# Editing a nanobody against the UPF0102 protein E7335_08260

The target is the UPF0102 protein E7335_08260, from Clostridia.

Target sequence: MNEHYRILTGENVAEEYLVSRGAKVLERNFRTRVGEIDLIVEMNGCIAFVEVKRRSTPRFGRPADAVTPAKRRKIILCAKQYIAMHHITSTRLRFDVVELTPGSINHIPGAFDATGMA

Starting nanobody, numbered sequentially along the chain: QVQLVESGGGLVQAEGSLRLSCLVSGDISSFLAMGWYRQAPGKQREFVARILIGNIIKYADSVRGRFTISKDNSKKTLYLQMGSLQPEDTAVYYCRLDDDDAYWGQGTQVTVSS

All structures and outcomes here come from computed predictions, not from measurements of binding.

Variant 1. With the starting design as the baseline, Asp99Gln raises predicted affinity for the target. In the binder's CDR3, Asp99 forms a salt bridge with target Arg54, whereas the neutral Gln99 makes a backbone hydrogen bond to it. Binder Ser30 also gains a backbone hydrogen bond to Arg54 and binder Leu32 reaches target Leu8, while contacts with target His4, Gly103 and Ser104 are lost. The rearrangement apparently outweighs the missing charge pair, and this variant becomes the current lead.

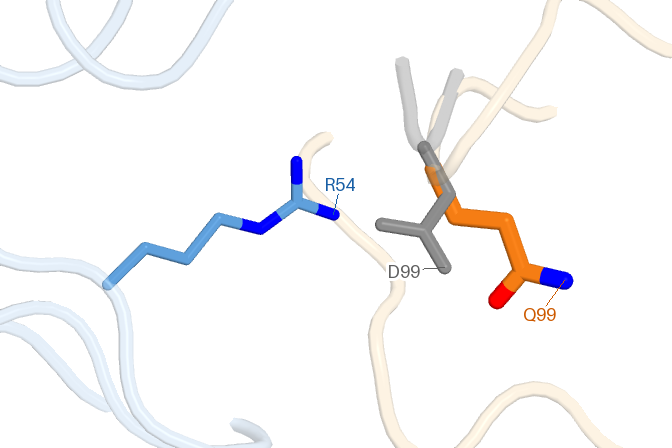
Asp99Gln beside target Arg54, with the old side chain in gray, the new one in orange and target residues in blue. In every panel, a dashed line is a polar contact in that particular model; some don't hold up in repeat predictions, and the text doesn't count them.

Variant 2. If the binder takes on Ser30Asn, its engagement with the target will likely be preserved. This CDR1 position keeps its backbone hydrogen bond to target Arg54, as might be expected of a bond that does not use the binder's side chain. Binder Ile53 picks up target Ile105 without evident benefit, and the current lead stays.

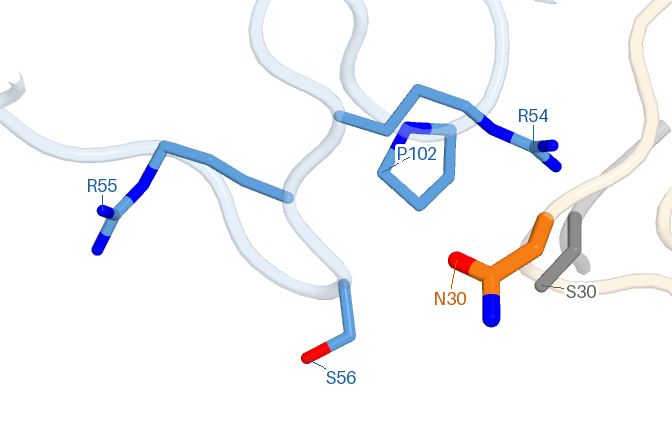
Ser30Asn with target Arg54, Arg55, Ser56 and Pro102.

Variant 3. Under Arg50His/Ile53Met/Ala102Lys, the modelled interface becomes neither stronger nor weaker. In CDR2, Arg50 gives up salt bridges to target Glu3 and Glu16, leaving His50 resting against Glu16. Met53 meets target Ile105 instead of Val13, Leu100 and Gly103, and Lys102 in CDR3 finds no steady partner. The binder shifts, drawing its CDR1 toward target Leu100 and Gly103. Gains and losses may cancel, and the edits are not kept.

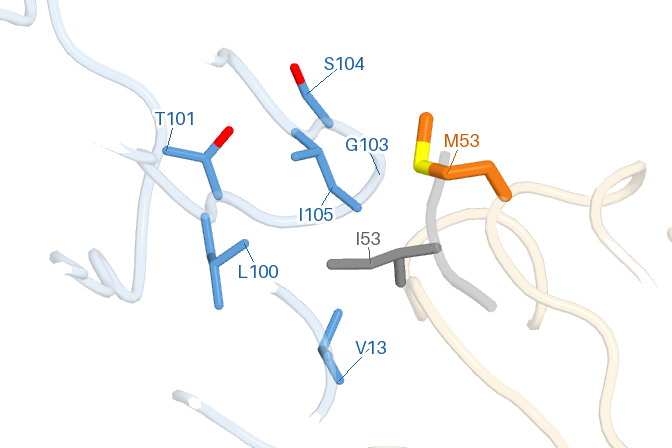
Ile53Met among target Val13, Leu100, Gly103, Ser104 and Ile105.

Variant 4. Relative to the current lead, Leu32Phe/Gly54Glu/Asp98Leu lowers predicted affinity. In the lead, Leu32 of CDR1 nestles among target Leu8, Thr9, Val13 and Arg54. Gly54 of CDR2 grazes target Gly103 and Ile105, and Asp98 of CDR3 lies against target Leu8. The variant cannot be placed reliably on the target. Crowding by the phenyl ring or the glutamate is plausible, but no single edit can be blamed.

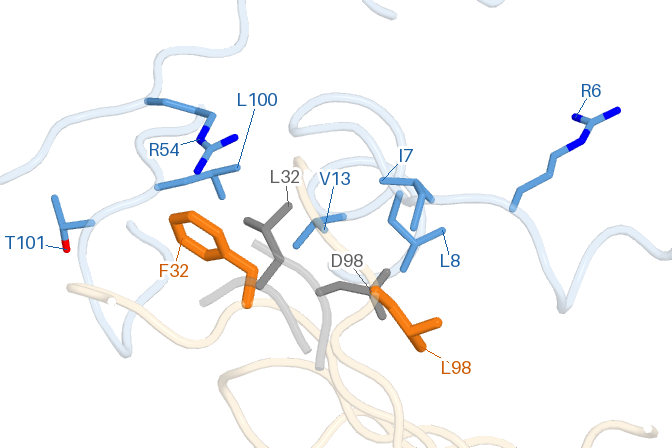
Leu32Phe and Asp98Leu near target Leu8, Val13, Arg54 and Leu100.

Variant 5. If the binder carries Phe31Gln, its engagement with the target is expected to hold steady. Neither side chain at this CDR1 position makes a lasting contact, which may be why an aromatic ring can give way to a polar amide. Elsewhere, binder Leu32 adds target Gly10, and framework Tyr37 replaces framework Arg45 in hydrogen bonding to target His4. The current lead is unchanged.

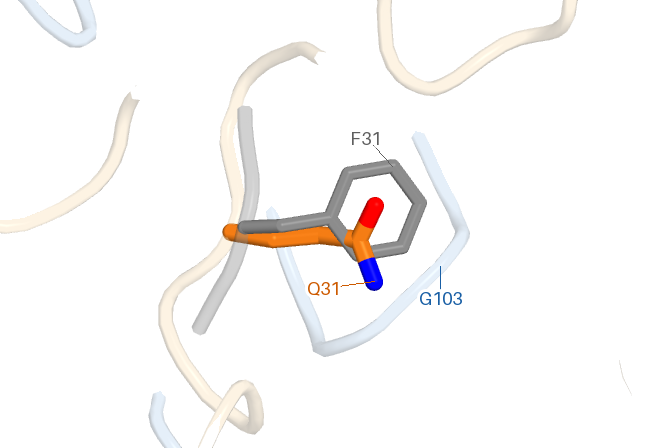
Phe31Gln with target Gly103.

Variant 6. Under Ser29Asn/Leu32Asp, the predicted interface becomes much weaker. Binder Ser29 only brushes target Pro102, so the more drastic change is probably at position 32. There a carboxylate replaces a hydrocarbon side chain lodged against target Leu8 and Val13, and shedding its water would be costly, even with target Arg54 nearby. No dependable binding arrangement emerges, and both edits are dropped.

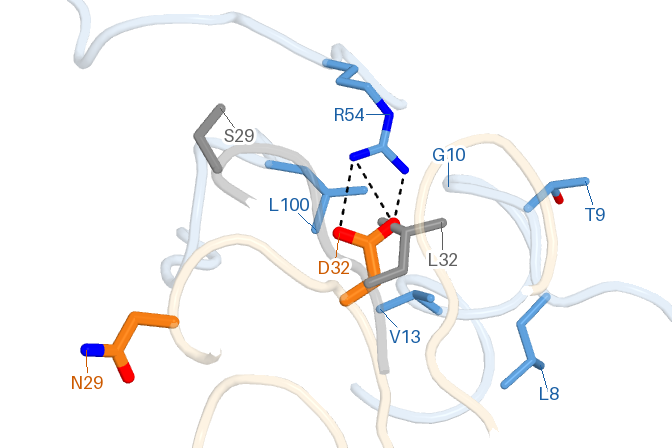
Leu32Asp and Ser29Asn with target Leu8, Thr9, Val13 and Arg54.

Variant 7. With the current lead as the baseline, Arg96Gln lowers predicted affinity. Arg96, in CDR3, hydrogen bonds to the backbone of target Arg6, while the shorter Gln96 merely skims target Ile7 and Leu8. The binder moves toward target Leu100 and Gly103, its Leu32 leaving Leu8 and Thr9 and its Ser30 releasing Arg54. This lone edit suggests that the arginine's reach helps tether the binder to the target's N-terminal loop. Arg96 stays.

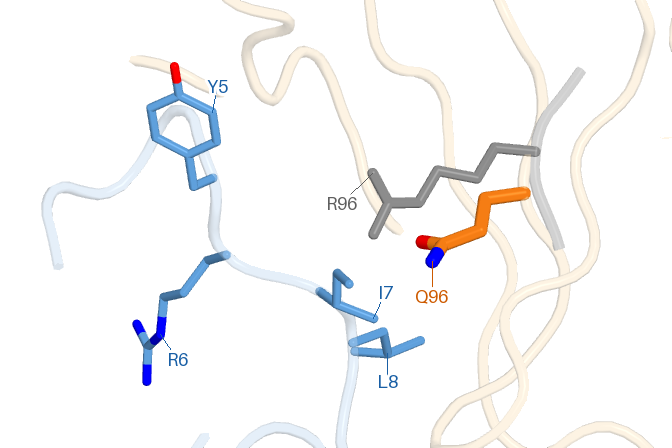
Arg96Gln beside target Tyr5, Arg6, Ile7 and Leu8.

Variant 8. If the binder takes on Leu32Gly/Arg50Asp, its engagement with the target will likely be severely impaired. Glycine removes the side chain that fills the space by target Leu8 and Val13. Aspartate puts a negative charge where binder Arg50 pairs with target Glu3 and Glu16, inviting repulsion. Either could explain why the model finds no convincing complex, and neither is kept.

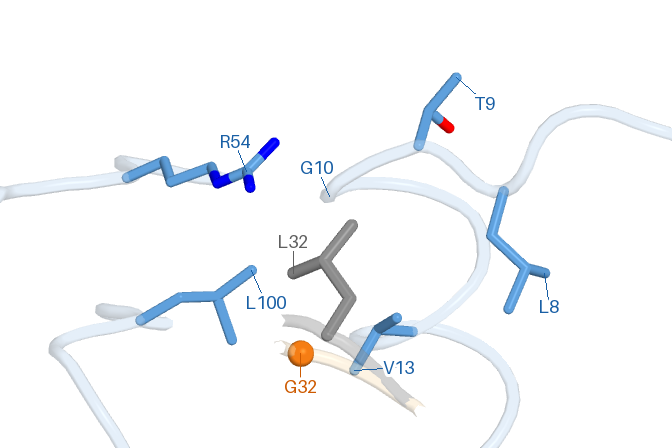
Leu32Gly, laid onto the earlier design's pose, with target Leu8, Thr9, Val13 and Arg54.

Variant 9. Under Leu52Ile/Gly54Arg/Ala102Val, the computed interface becomes weaker. In the current lead, Leu52 of CDR2 leans on Val13 and Glu16 of the target's helix, while binder Gly54 and Ala102 make only glancing contacts. The edits move a branch closer to the backbone at 52 and add bulk at the other sites. The variant's placement is too uncertain to show which matters, and it is set aside.

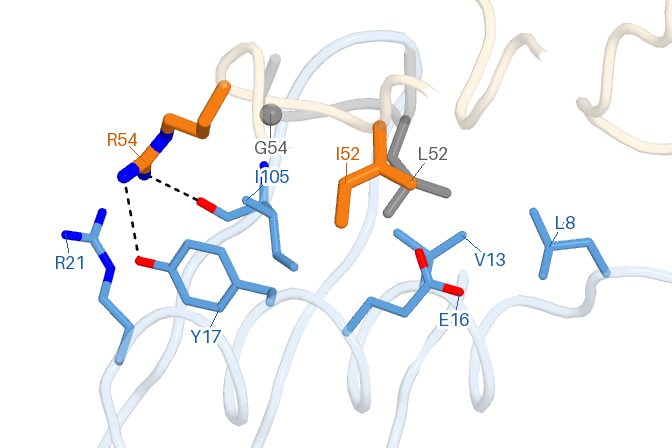
Leu52Ile and Gly54Arg near target Val13, Glu16, Tyr17 and Ile105.

Variant 10. Compared with the current lead, Ala102Ile reduces predicted affinity. Binder Ala102 scarcely reaches target Ile7, whereas Ile102 packs against it, and binder Ser29 gains target Pro102. The one contact lost is the hydrogen bond from framework Arg45 to target His4, which variant 5 also gives up without penalty. The contacts therefore do not explain the decline, and Ala102 is retained.

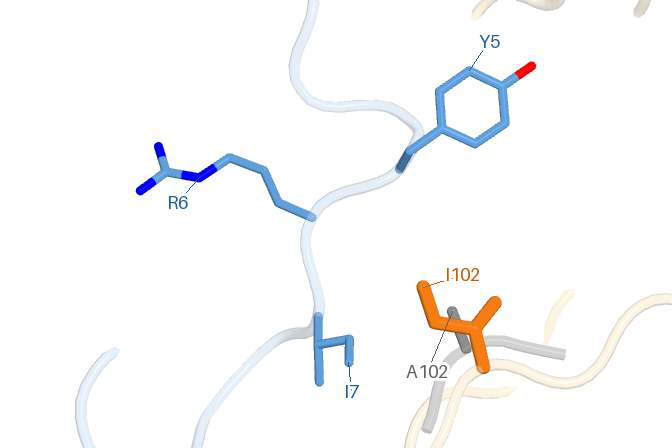
Ala102Ile beside target Tyr5, Arg6 and Ile7.

Variant 11. If the binder acquires Ile56Phe/Asp98Met/Ala102Met, its engagement with the target is expected to suffer greatly. Ile56 of CDR2 rests on Tyr17 and Ser20 of the target's helix, and binder Asp98 and Ala102 lie by target Leu8 and Ile7. All the replacements are larger and hydrophobic, yet the binder has no trustworthy position on the target. The added bulk may not fit, and the current lead stands.

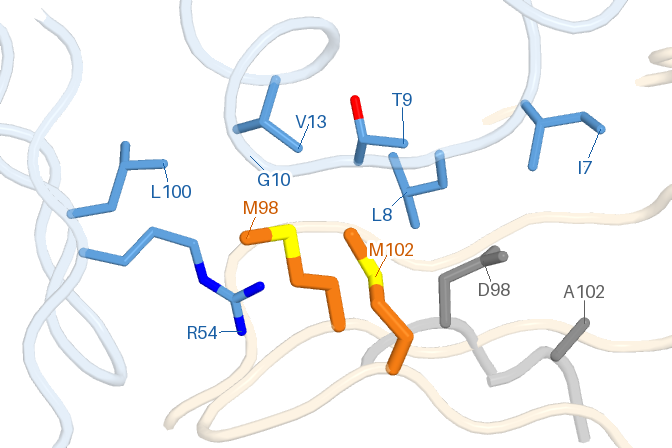
Asp98Met and Ala102Met near target Ile7, Leu8, Val13 and Arg54.

Variant 12. Under Phe31Ser/Ile53Val/Asp98Arg, the modelled interface weakens. Binder Arg98, replacing the aspartate beside target Leu8, brings its positive charge close to target Arg54. Binder Val53 meets target Ser104 and Ile105 instead of Val13, Leu100 and Gly103, and binder Ser31 just grazes Gly103. The binder slides toward target Pro102 and Gly103, and its Leu32 leaves Leu8 and Thr9. Charge repulsion is a plausible cause, though it is not isolated. The edits are discarded.

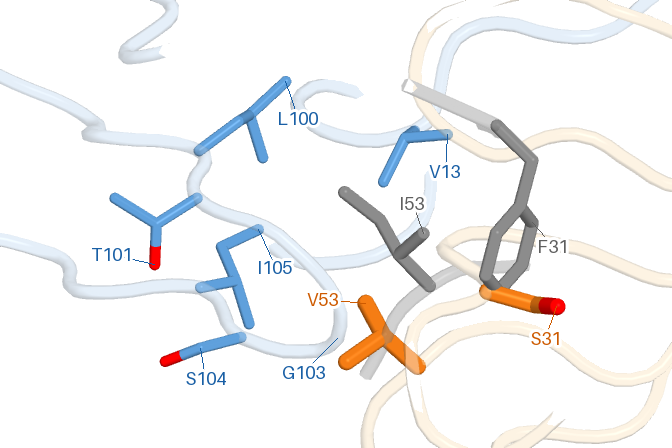
Ile53Val and Phe31Ser with target Val13, Leu100, Gly103, Ser104 and Ile105.

Variant 13. With the current lead as the baseline, Arg50Ile/Ile53Leu raises predicted affinity. Binder Ile50 surrenders the salt bridges to target Glu3 and Glu16 and only brushes Leu8. Binder Leu53 leaves target Val13 but keeps Leu100 and Gly103 and extends to Ser104 and Ile105. Leucine's shape may suit this patch, where two strands meet at a loop, although the credit cannot be divided between the edits. The salt bridges appear dispensable, and this variant becomes the current lead.

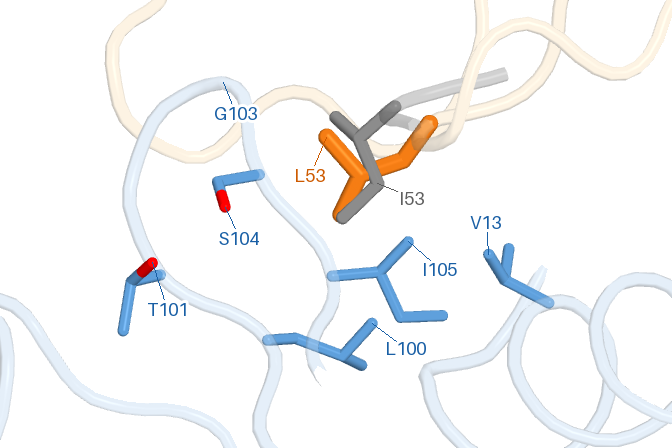
Ile53Leu among target Val13, Leu100, Gly103, Ser104 and Ile105.

Variant 14. If the binder takes on Leu32Val, its engagement with the target will likely be sharply impaired. In the current lead, binder Leu32 contacts target Thr9, Gly10, Val13 and Arg54. Valine is also hydrophobic, but it is shorter and branches nearer the backbone, and with it no reliable complex is predicted. Since this edit stands alone, it suggests that the site needs leucine's length and shape as well as its nonpolar character. Leu32 remains.

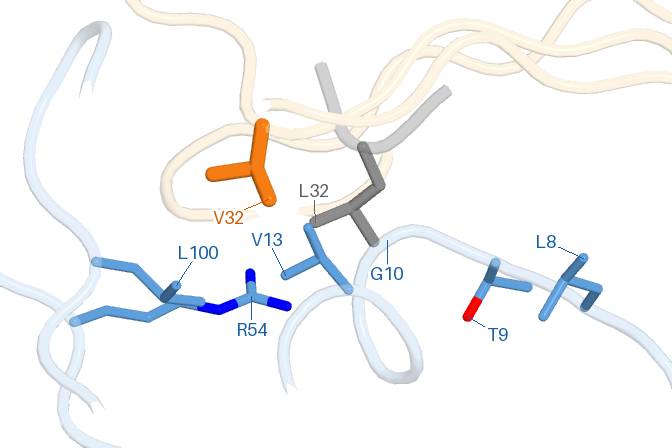
Leu32Val among target Thr9, Gly10, Val13 and Arg54.

Variant 15. Under Ser30Glu/Leu53Phe, the predicted interface becomes far weaker. Binder Ser30 holds target Arg54 through a backbone hydrogen bond, and a glutamate might seem a natural partner for that arginine. However, the model cannot settle on a placement for the variant. A rigid ring may overfill the space that binder Leu53 occupies by target Leu100 and Ile105, or the new charge may be at fault. Neither edit is kept.

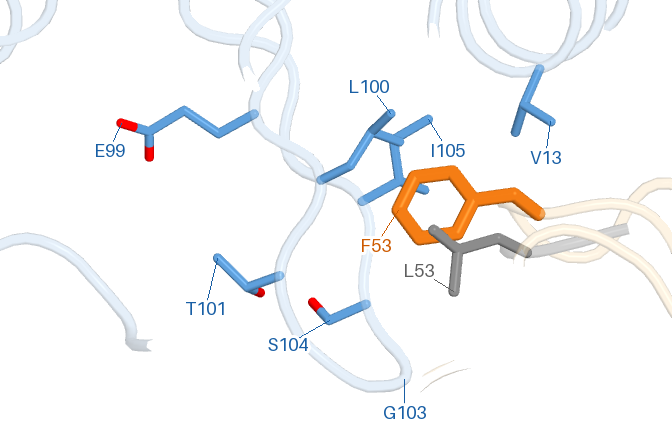
Leu53Phe, laid onto the earlier design's pose, with target Leu100, Gly103, Ser104 and Ile105.

Variant 16. Against the current lead, Leu32Tyr/Leu53Tyr greatly lowers predicted affinity. Both binder leucines are closely packed, one by target Val13 and Arg54, the other by target Leu100 and Ile105. Tyrosine asks each site to accept a broad ring and a polar hydroxyl. The absence of a credible complex is consistent with crowding at either site or both, and the leucines stay.

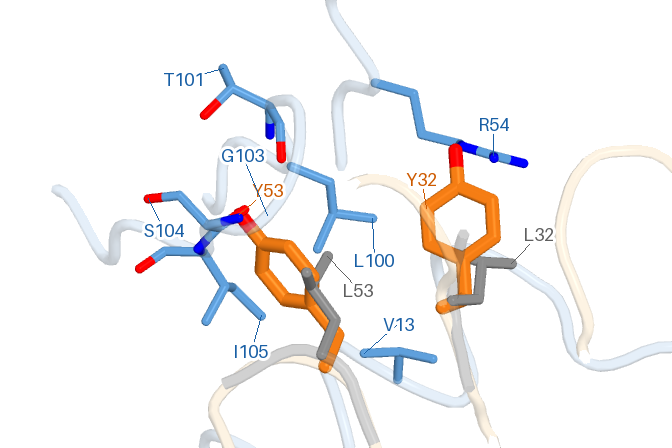
Leu32Tyr and Leu53Tyr, laid onto the earlier design's pose, with target Val13, Arg54, Leu100 and Ile105.

Variant 17. If the binder carries Leu52Gln/Ala102Tyr, its engagement with the target is expected to be badly impaired. The first edit makes a nonpolar contact with target Glu16 polar, and the second puts a large ring where alanine just reaches target Ile7. The binder's position becomes uncertain. Variant 10 gives reason to suspect position 102, but glutamine may also contribute, and both edits are left behind.

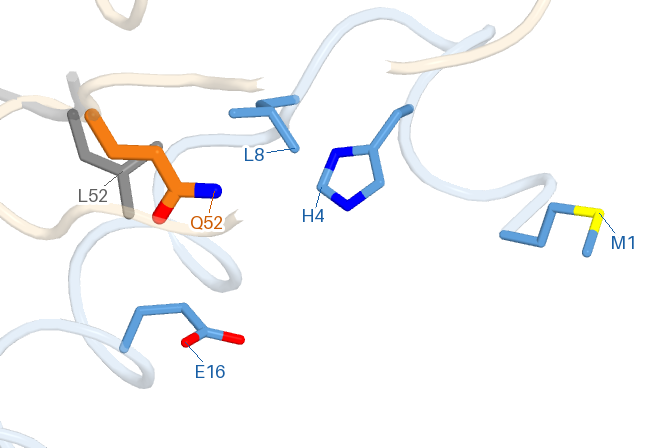
Leu52Gln with target Met1, His4, Leu8 and Glu16.

Variant 18. Under Ser30Asn/Ile56Val/Asp101Asn, the modelled interface becomes stronger. Binder Asn30 keeps the backbone hydrogen bond to target Arg54, and the smaller Val56 keeps target Ser20 while letting go of Tyr17. In CDR3, Asn101 removes a negative charge but touches target Ile7 as lightly as before. No new contact accounts for the gain. Ser30Asn alone is neutral in variant 2, which hints at the other edits or the combination. All three pass into the current lead.

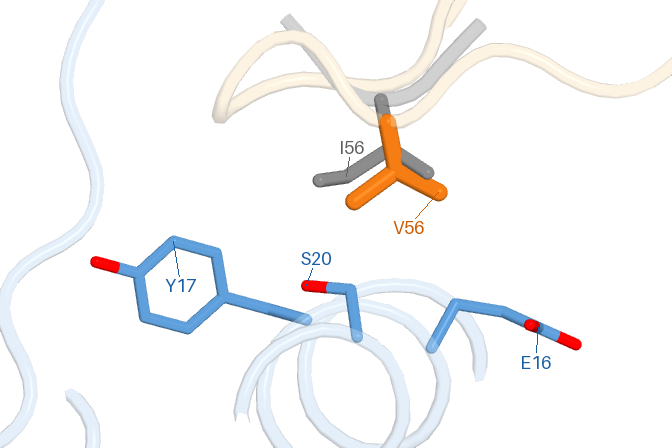
Ile56Val beside target Glu16, Tyr17 and Ser20.

Variant 19. With the current lead as the baseline, Gly54Pro/Val56Ile/Gln99Asp steeply lowers predicted affinity, and no reliable complex results. In the lead, binder Val56 rests on target Ser20, Gln99 lightly touches target Leu8 and Arg54, and Gly54 skims target Tyr17 and Ile105. Ile56 and Asp99 both occur in the starting design, so suspicion falls on proline, which could distort CDR2 where glycine allows it to bend. The reversions may also cost something, and none of the edits is kept.

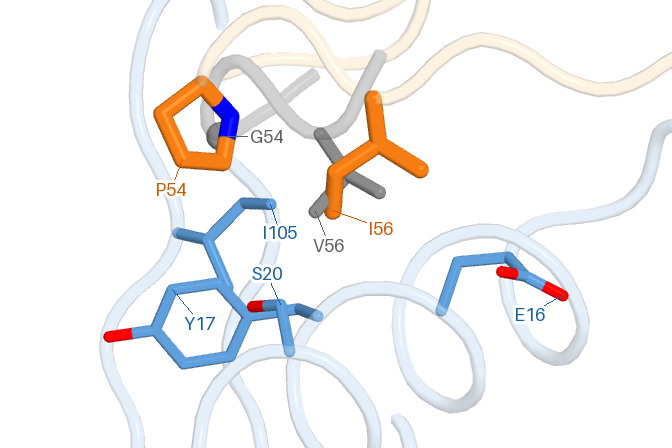
Val56Ile and Gly54Pro near target Glu16, Tyr17, Ser20 and Ile105.

The best design overall is variant 18, which carries Ser30Asn/Arg50Ile/Ile53Leu/Ile56Val/Asp99Gln/Asp101Asn. Its interface is modelled with confidence, and it is predicted to bind far better than the starting nanobody.

Final sequence: QVQLVESGGGLVQAEGSLRLSCLVSGDISNFLAMGWYRQAPGKQREFVAIILLGNVIKYADSVRGRFTISKDNSKKTLYLQMGSLQPEDTAVYYCRLDQDNAYWGQGTQVTVSS

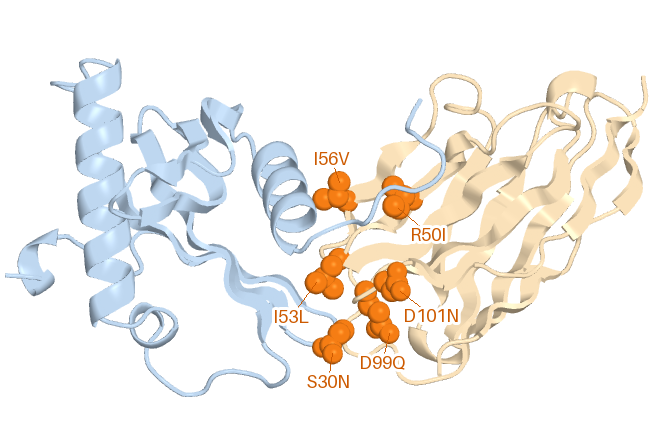
The final complex, with the target in pale blue, the binder in pale orange and the side chains that differ from the start as orange spheres.

For this target, the predictions favor a binder built around two leucines. Leu32 fits among target Leu8, Thr9, Gly10, Val13 and Arg54, and every variant that replaces it fares worse. Leu53 covers target Leu100, Gly103, Ser104 and Ile105. Around them, binder Arg96 reaches the backbone of target Arg6, Asn30 makes a backbone hydrogen bond to target Arg54, and Asp98 lies against target Leu8. Along the target's helix, binder Leu52 and Lys58 meet Glu16, the lysine through a salt bridge, and the compact Val56 meets Ser20. Neutral side chains serve at binder positions 50, 99 and 101, while position 31 tolerates a polar one.

The predictions argue against shortening binder Leu32, replacing Arg96 with glutamine or putting isoleucine at 102. With less certainty, because these edits come only in combinations, they also discourage aromatic rings at binder positions 32, 53 and 56, a positive charge at 98 near target Arg54, and replacing the binder's Gly54. On this surface, they favor a close fit over extra bulk or extra salt bridges.